The target, a ricin B lectin domain-containing protein from Mortierellaceae: MMEHFPHGEFFVALRESDLVLDVNGASDDVGADIILYTQKDGDNANQRWTWDNENKSLRNVQSGHVLSFHAVAALTPARQDRLFEDAKTQRFEYYDYTISTHADEDLVLGAPSKELGAVVALVPRDNDDWNQMWEIRKY

The starting binder, a nanobody of 116 residues: EVQLQASGGGLVQAGGSLRLSCAASRSLFDFLLTGWYRQAPGKQRELVASIMNKGKTYYPDSVKGRFAISRDNAENTVYLQMNSLKPEDTAVYYCNTAENVRVFFWGQGTQVTVSS

The site combined target loops, including Val72 to Pro77, Asp104 to Asp106 and Arg125 to Asp129, with strand residues such as Leu107 and Pro124. It offered both nonpolar side chains and aspartates. Residues are numbered sequentially along each chain, not by an antibody scheme, and every substitution was in the binder. All structures and binding effects were predictions from modelled interfaces, not measurements.

The first variant was Leu33Met + Lys56Thr + Arg102Phe + Phe104His. In CDR1, Leu33 had packed against target Ala74 and Leu75. In CDR2, Lys56 had hydrogen-bonded to the backbone of target Arg125 and rested on Asp126. In CDR3, Arg102 had formed a salt bridge with target Asp33, and Phe104 had grazed Leu75. Predicted binding was stronger, and this became the incumbent, the best design so far and the base for further substitutions. Met33 kept the leucine's partners, Thr56 hydrogen-bonded to Asp126, Phe102 lay on Pro77 and Val119, and His104 made no steady contact. Binder Leu32 also reached target Pro112 and binder Lys54 paired with Asp129, while Val101 left Val119. Covering a nonpolar patch may have been worth more than an exposed salt bridge, but no single substitution could be credited.

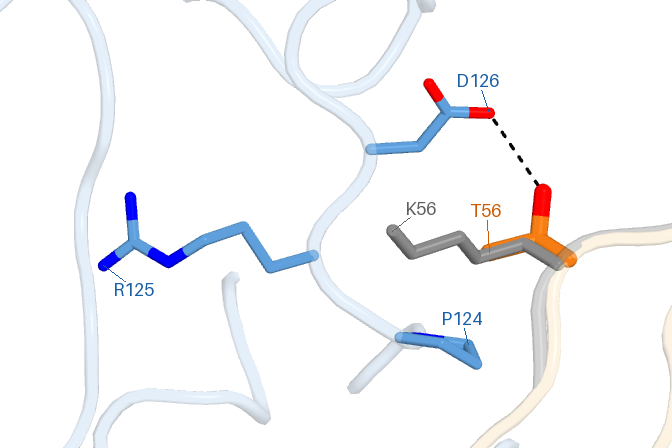
Lys56Thr beside target Pro124, Arg125 and Asp126, with the old side chain in gray, the new one in orange and target residues in blue. The close-ups each come from a single predicted structure, whose polar contacts are dashed; the text goes by what most predictions agree on, which may be fewer bonds.

Next came Leu32Phe + Tyr58Phe + Tyr59Phe + Phe102His. Leu32 had touched target Leu75 and Pro112, and Phe102 had covered Pro77 and Val119. In CDR2, Tyr58 had hydrogen-bonded to target Asp104 while packing against it, Asp106, Leu107 and Pro124; Tyr59 had only brushed Asp104. Computed binding went down sharply. Phe32 and Phe59 behaved like their predecessors, but Phe58, lacking a hydroxyl, kept the packing without the hydrogen bond. His102 lost Pro77, and Thr56 no longer packed on Asp126. The missing bond and the reduced nonpolar cover were both plausible causes.

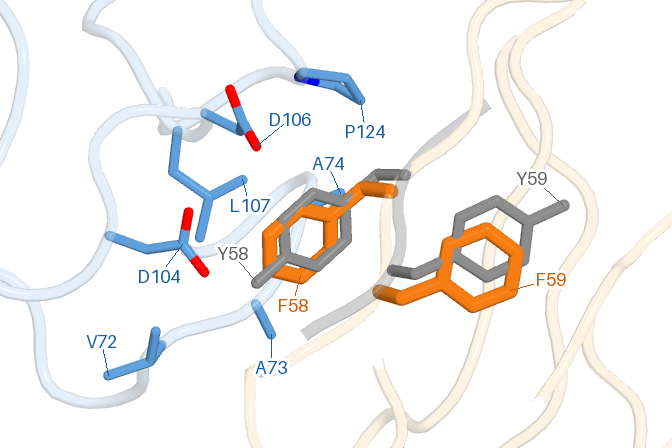
Tyr58Phe and Tyr59Phe, with target residues including Asp104, Asp106, Leu107 and Pro124.

Met33Leu + Phe102Arg restored two starting residues, replacing the methionine on target Ala74 and Leu75 and the ring on Pro77 and Val119. Predicted binding was weaker. Leu33 touched the same residues as methionine, Arg102 returned to its salt bridge with target Asp33, and binder Val101 picked up Ala121. Since the contacts differed mainly at 102, the phenylalanine probably served better than the charge pair, though a contribution from methionine could not be excluded.

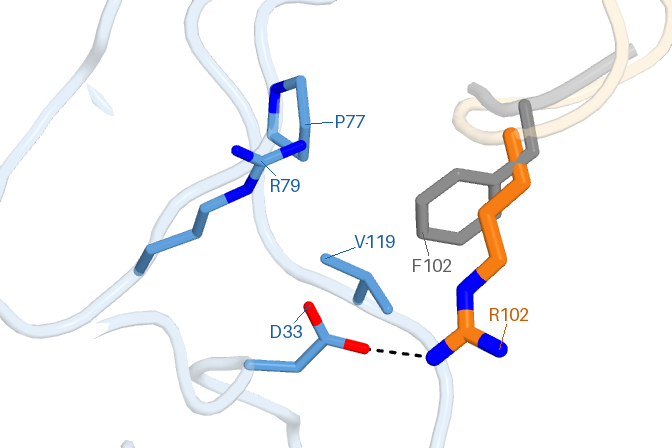
Phe102Arg among target Asp33, Pro77, Arg79 and Val119.

Met33Trp alone put a rigid double ring in place of the flexible chain lying against target Ala74 and Leu75. Computed binding fell steeply, and the complex could not be modelled with confidence. There were thus no new contacts to interpret. Leucine and methionine had both fitted here, so the indole was probably too bulky for the space beside this loop.

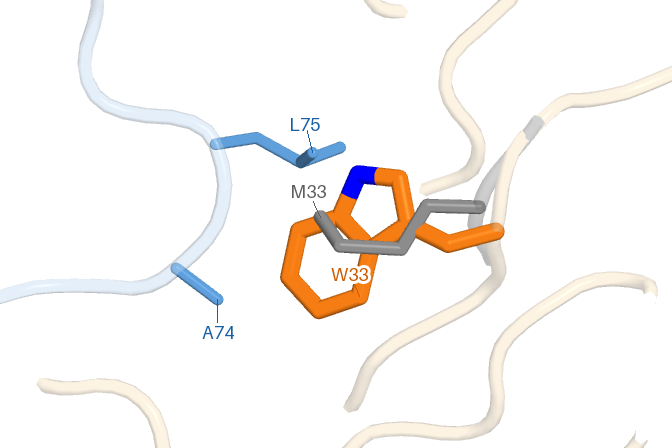
Met33Trp next to target Ala74 and Leu75.

Tyr58Arg + Ala98Pro changed the tyrosine that bonded to target Asp104 and lay across Asp106, Leu107 and Pro124, along with a CDR3 alanine that scarcely reached Leu75. Predicted binding was much weaker, with no reliable placement of the binder. Arginine may have been a poor stand-in for the flat ring, or proline, which restricts the backbone, may have distorted CDR3.

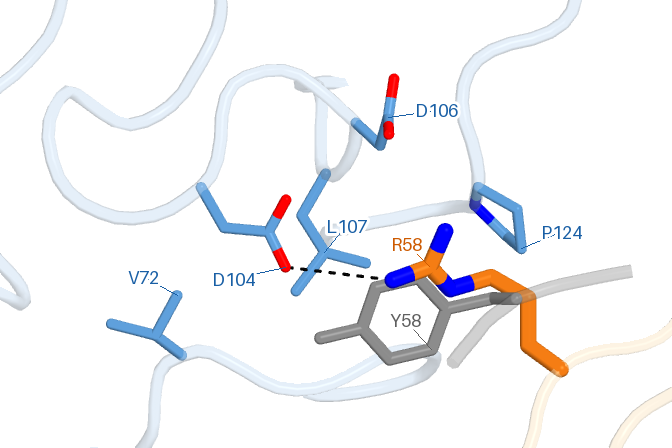
Tyr58Arg with target Val72, Asp104, Asp106, Leu107 and Pro124.

Tyr58Arg + Phe102Leu again replaced the tyrosine on target Asp104, now together with the phenylalanine on Pro77 and Val119. This brought a large drop in computed binding. Arg58 formed a salt bridge with Asp104 and retained Leu107 and Pro124, but no longer packed on either aspartate. Leu102 reached only Val119. Binder Leu47 lost target Ala73, and Thr56 exchanged Asp126 for Pro124, while Met52 gained Leu75 and Val101 gained Ala121. A complementary charge apparently did not make up for removing two aromatic rings.

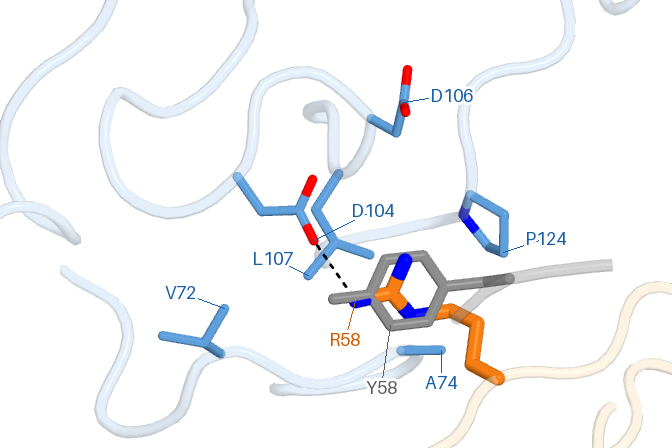
Tyr58Arg amid target residues including Ala74, Asp104, Leu107 and Pro124.

Lys54Arg + Thr57Ile lay entirely in CDR2. Lys54 had formed a salt bridge with target Asp129, and Thr57 had barely met Pro124. Computed binding went up, and the variant became the incumbent. Arg54 paired with Asp126, hydrogen-bonded to the backbone of Asp128 and packed against Asp129. Ile57 remained marginal, and binder Val101 gained target Ala121. A guanidinium group can donate hydrogen bonds in several directions, which suits a cluster of aspartates, so arginine was the likelier contributor, although it was not tested alone.

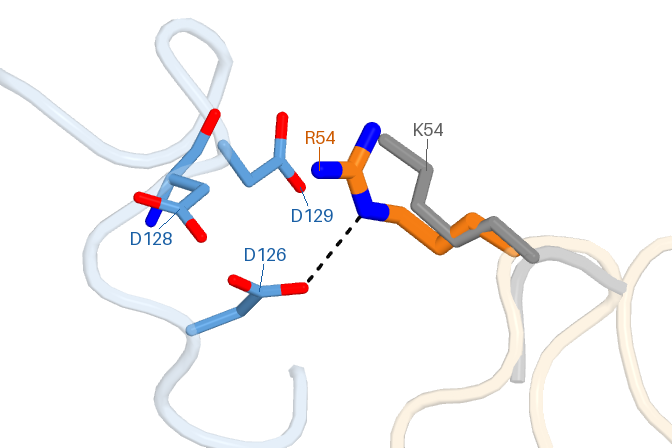
Lys54Arg beside target Asp126, Asp128 and Asp129.

Arg54Asn + Thr56Arg moved the positive charge two positions along. Arg54 had engaged target Asp126, Asp128 and Asp129, and Thr56 had hydrogen-bonded to Asp126. Predicted binding was far weaker. Asn54 only skimmed Asp126, while Arg56 packed on Pro124 and Asp126 without a salt bridge or hydrogen bond. Binder Leu32 also lost target Pro112. The acidic loop seemed to need a well-placed charge, and having one nearby was not enough.

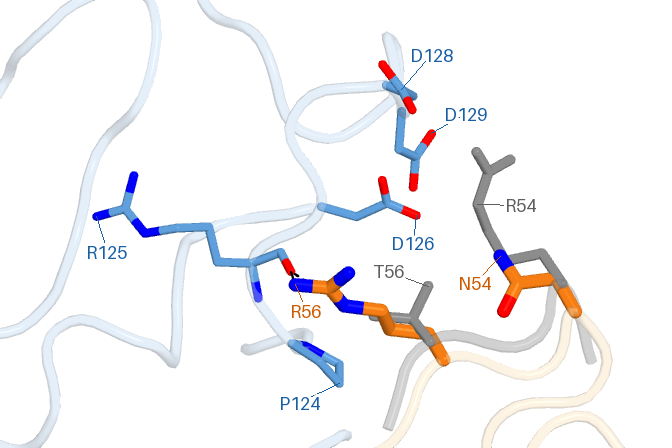
Thr56Arg and Arg54Asn along target Pro124, Arg125, Asp126, Asp128 and Asp129.

Thr56Trp altered only the small residue that packed against and hydrogen-bonded to target Asp126. Computed binding went down a long way, and no dependable pose emerged. The substitution removed the hydroxyl and added a large rigid ring, so lost bonding, crowding against the target loop, or both could have been responsible.

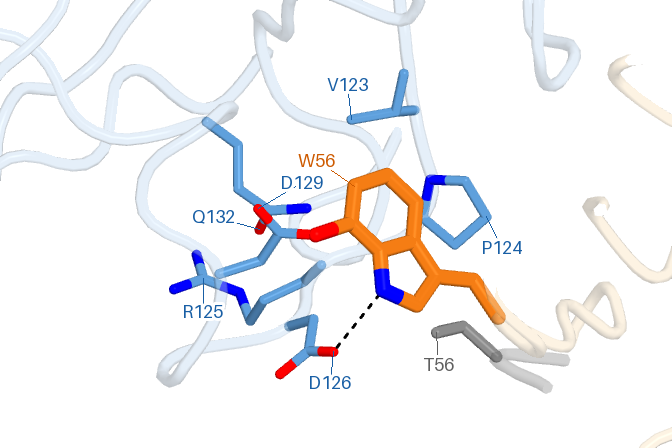
Thr56Trp with target residues including Pro124, Arg125, Asp126 and Asp129.

Leu32Ser + Met33Gln + Tyr58Arg + Val101Ala spanned all three CDRs. Leu32 had contacted target Leu75 and Pro112, Met33 had met Ala74 and Leu75, Tyr58 had covered the patch around Asp104 and Leu107, and Val101 had touched Pro77 and Ala121. Predicted binding was much weaker, and the binder's position was uncertain. Each replacement was smaller or more polar, so a broad loss of hydrophobic packing was the likely cause.

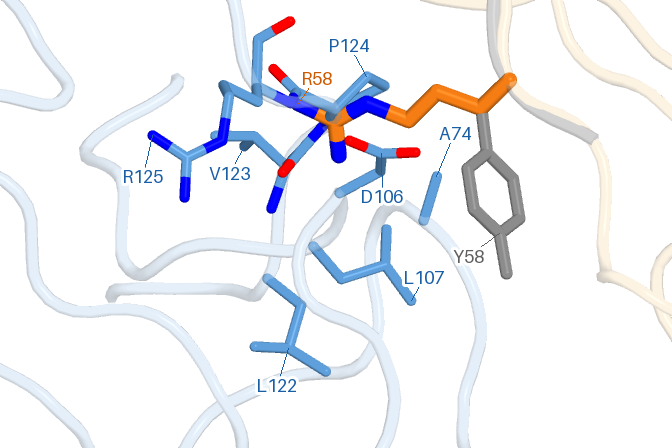
Tyr58Arg, overlaid on the incumbent's pose, with target residues including Ala74, Asp106, Leu107 and Pro124.

In Met33Ile + Tyr58Val + Asn100Tyr + Phe102Tyr, the outgoing residues were the methionine on target Ala74 and Leu75, the tyrosine bonded to Asp104, a CDR3 asparagine grazing Leu75, and the phenylalanine on Pro77 and Val119. Computed binding dropped heavily, leaving no trustworthy model of the complex. Valine has neither the reach of tyrosine nor a side-chain hydrogen-bond donor, which made position 58 a suspect, but the other three substitutions could also have mattered.

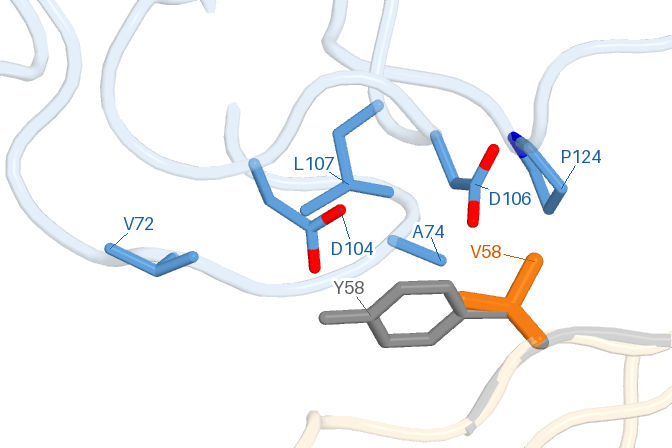
Tyr58Val, overlaid on the incumbent's pose, near target Val72, Ala74, Asp104, Asp106, Leu107 and Pro124.

Tyr58Trp was made by itself, enlarging the ring that hydrogen-bonded to target Asp104 and packed on it, Asp106, Leu107 and Pro124. Predicted binding was stronger, and this variant took over as incumbent. Trp58 kept the hydrogen bond and the packing on Leu107 and Pro124, and its other packing moved from the aspartates to Val72 and Ala73. Binder Thr56 now leaned on Pro124 instead of Asp126, still bonding to the latter, and framework Lys64 lost its salt bridge with target Asp106. The gain belonged to tryptophan, probably because the indole covered more nonpolar surface while its NH did the work of the tyrosine hydroxyl.

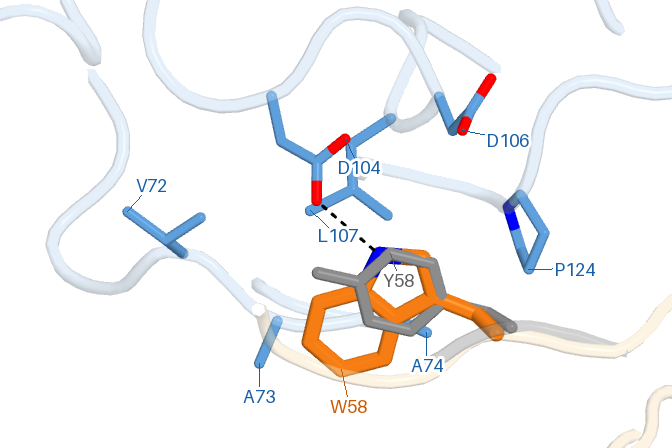
Tyr58Trp with target Val72, Ala73, Ala74, Asp104, Asp106, Leu107 and Pro124.

Ser50Asp + Arg54Thr + Thr56Ile + Asn100Val followed. Ser50 and Asn100 had only brushed target Ala74 and Leu75, respectively. Arg54 by now formed salt bridges with Asp126 and Asp129 and bonded to the Asp128 backbone, while Thr56 held Pro124 and Asp126. Computed binding went down greatly, and the binder adopted a different pose. Asp50 paired with target Arg79, but Thr54, Ile56 and Val100 had no lasting contacts. Removing the polar links to the acidic loop probably released CDR2, and the new salt bridge did not compensate.

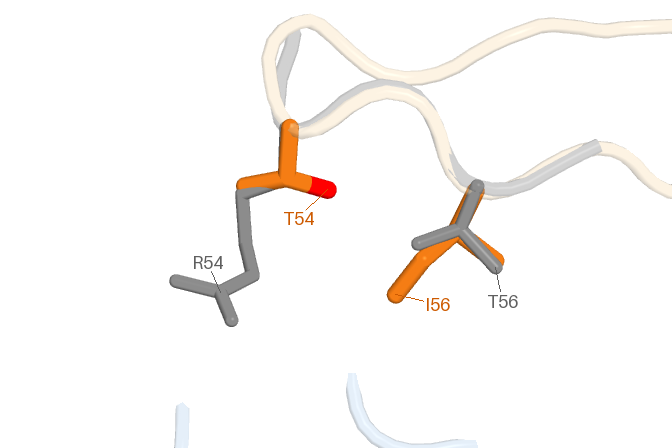
Arg54Thr and Thr56Ile, with the incumbent overlaid on the variant's pose and no target residue near enough to draw.

Met52Asp + Arg54Gly replaced a CDR2 methionine resting on target Pro124 and the arginine spanning Asp126, Asp128 and Asp129. Predicted binding was far weaker, and no convincing docked arrangement was found. The pair removed a positive charge and added a negative one near the aspartates, so repulsion and lost packing were reasonable explanations.

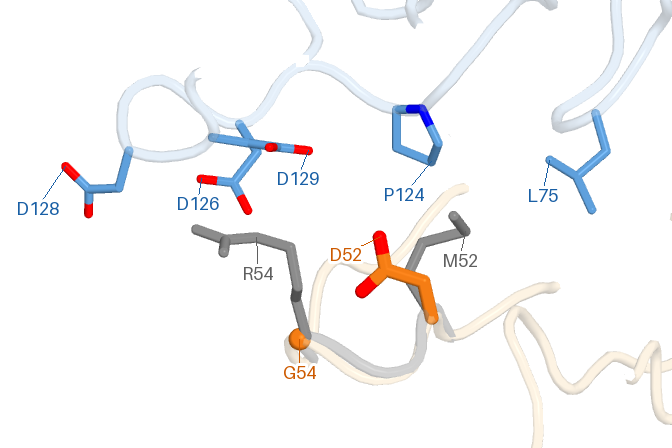
Arg54Gly and Met52Asp, overlaid on the incumbent's pose, with target Leu75, Pro124, Asp126, Asp128 and Asp129.

Arg54Val + Tyr59Asn + Ala98Lys + Phe102Arg changed the arginine on the target's acidic loop, the phenylalanine on Pro77 and Val119, and two residues that barely reached Asp104 and Leu75. The fall in computed binding was large. Val54 had no steady partner, Arg102 only grazed target Asp33, and Asn59 stayed peripheral. Lys98 packed on Leu75, and binder Lys64 regained Asp106, but these additions seemed too small to offset the losses at 54 and 102.

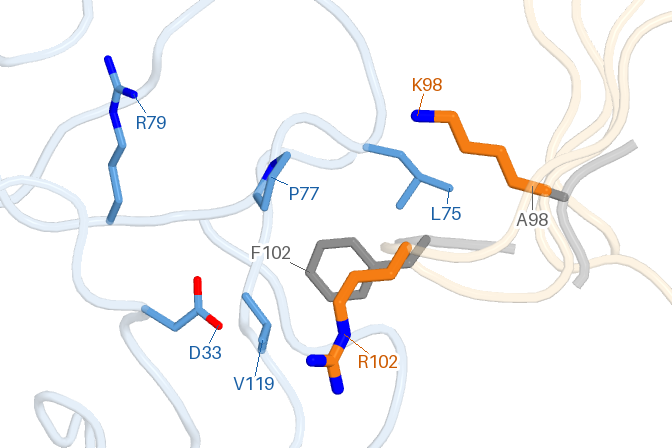
Phe102Arg and Ala98Lys with target Asp33, Leu75, Pro77, Arg79 and Val119.

Tyr59His exchanged a ring that made only glancing contact with target Asp104. Predicted binding was essentially unchanged, and the incumbent stayed. His59 was just as marginal, consistent with a position at the rim of the interface. The salt bridge from binder Lys64 to target Asp106 returned without evident benefit.

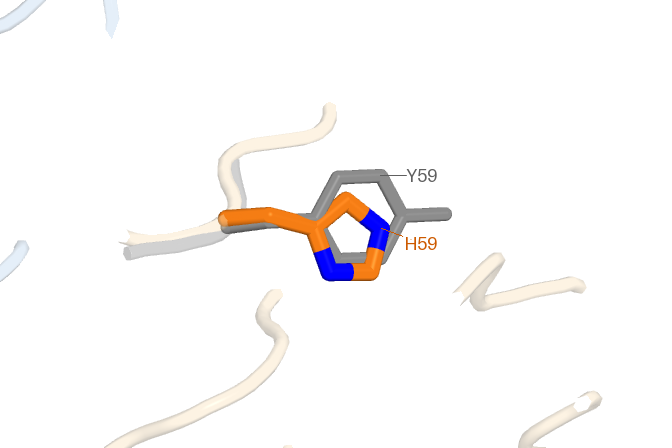
Tyr59His, with no target residue close enough to be drawn.

Arg54Tyr + Asn100Trp placed aromatic rings where arginine had bound target Asp126, Asp128 and Asp129 and asparagine had skimmed Leu75. Computed binding went down substantially. Tyr54 hardly touched Asp126 and Asp129, while Trp100 packed on target Ser113. Binder Thr56 lost Pro124, and Lys64 again paired with Asp106. As in the other variants with a neutral residue at 54, the lost salt bridges were a likely cause, though that change never came alone.

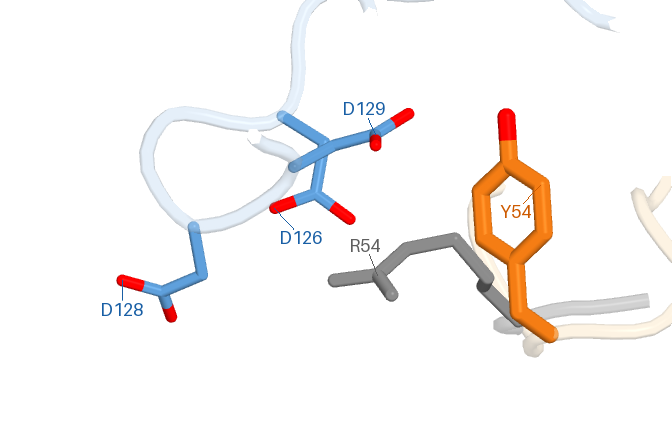
Arg54Tyr beside target Asp126, Asp128 and Asp129.

The best design overall was the Tyr58Trp variant, which carried Leu33Met + Lys54Arg + Lys56Thr + Thr57Ile + Tyr58Trp + Arg102Phe + Phe104His. Its predicted binding was far stronger than that of the starting nanobody, and its interface was modelled with confidence.

Its sequence: EVQLQASGGGLVQAGGSLRLSCAASRSLFDFLMTGWYRQAPGKQRELVASIMNRGTIWYPDSVKGRFAISRDNAENTVYLQMNSLKPEDTAVYYCNTAENVFVHFWGQGTQVTVSS

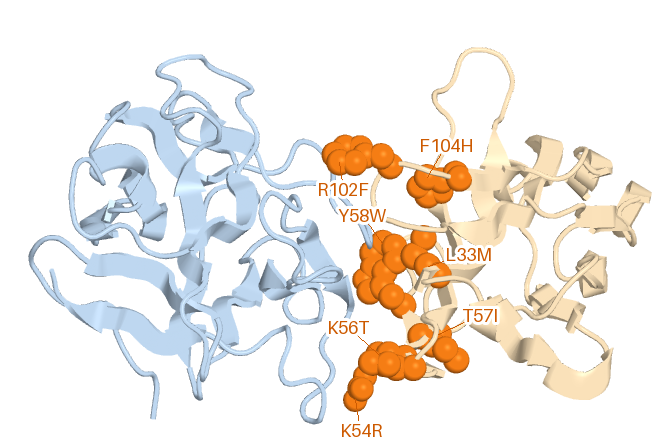
The whole final complex, with the target in pale blue, the binder in pale orange and side chains that differ from the start as orange spheres.

For this target, the predictions favored nonpolar packing combined with precisely placed polar groups, largely from CDR2. Binder position 58 did best with tryptophan, a broad ring that covered target Val72, Ala73, Leu107 and Pro124 while donating a hydrogen bond to Asp104. The loop from Asp126 to Asp129 was best served by arginine at 54 and a small hydroxyl-bearing threonine at 56. Phenylalanine at 102 suited target Pro77 and Val119. Medium-sized hydrophobic residues completed the interface: Leu32 and Met33 on target Leu75, framework Leu47 on Ala73 and Ala74, Met52 on Pro124, and Val101 on Pro77. Position 59 tolerated histidine.

The clearest things to avoid were tryptophan at 33 and at 56, each of which sharply lowered predicted binding on its own. On evidence from combined substitutions only, the predictions also disfavored a neutral residue at 54, an acid at 52, losing the ring or its hydrogen-bond donor at 58, and trading aromatic packing at 58 or 102 for a salt bridge.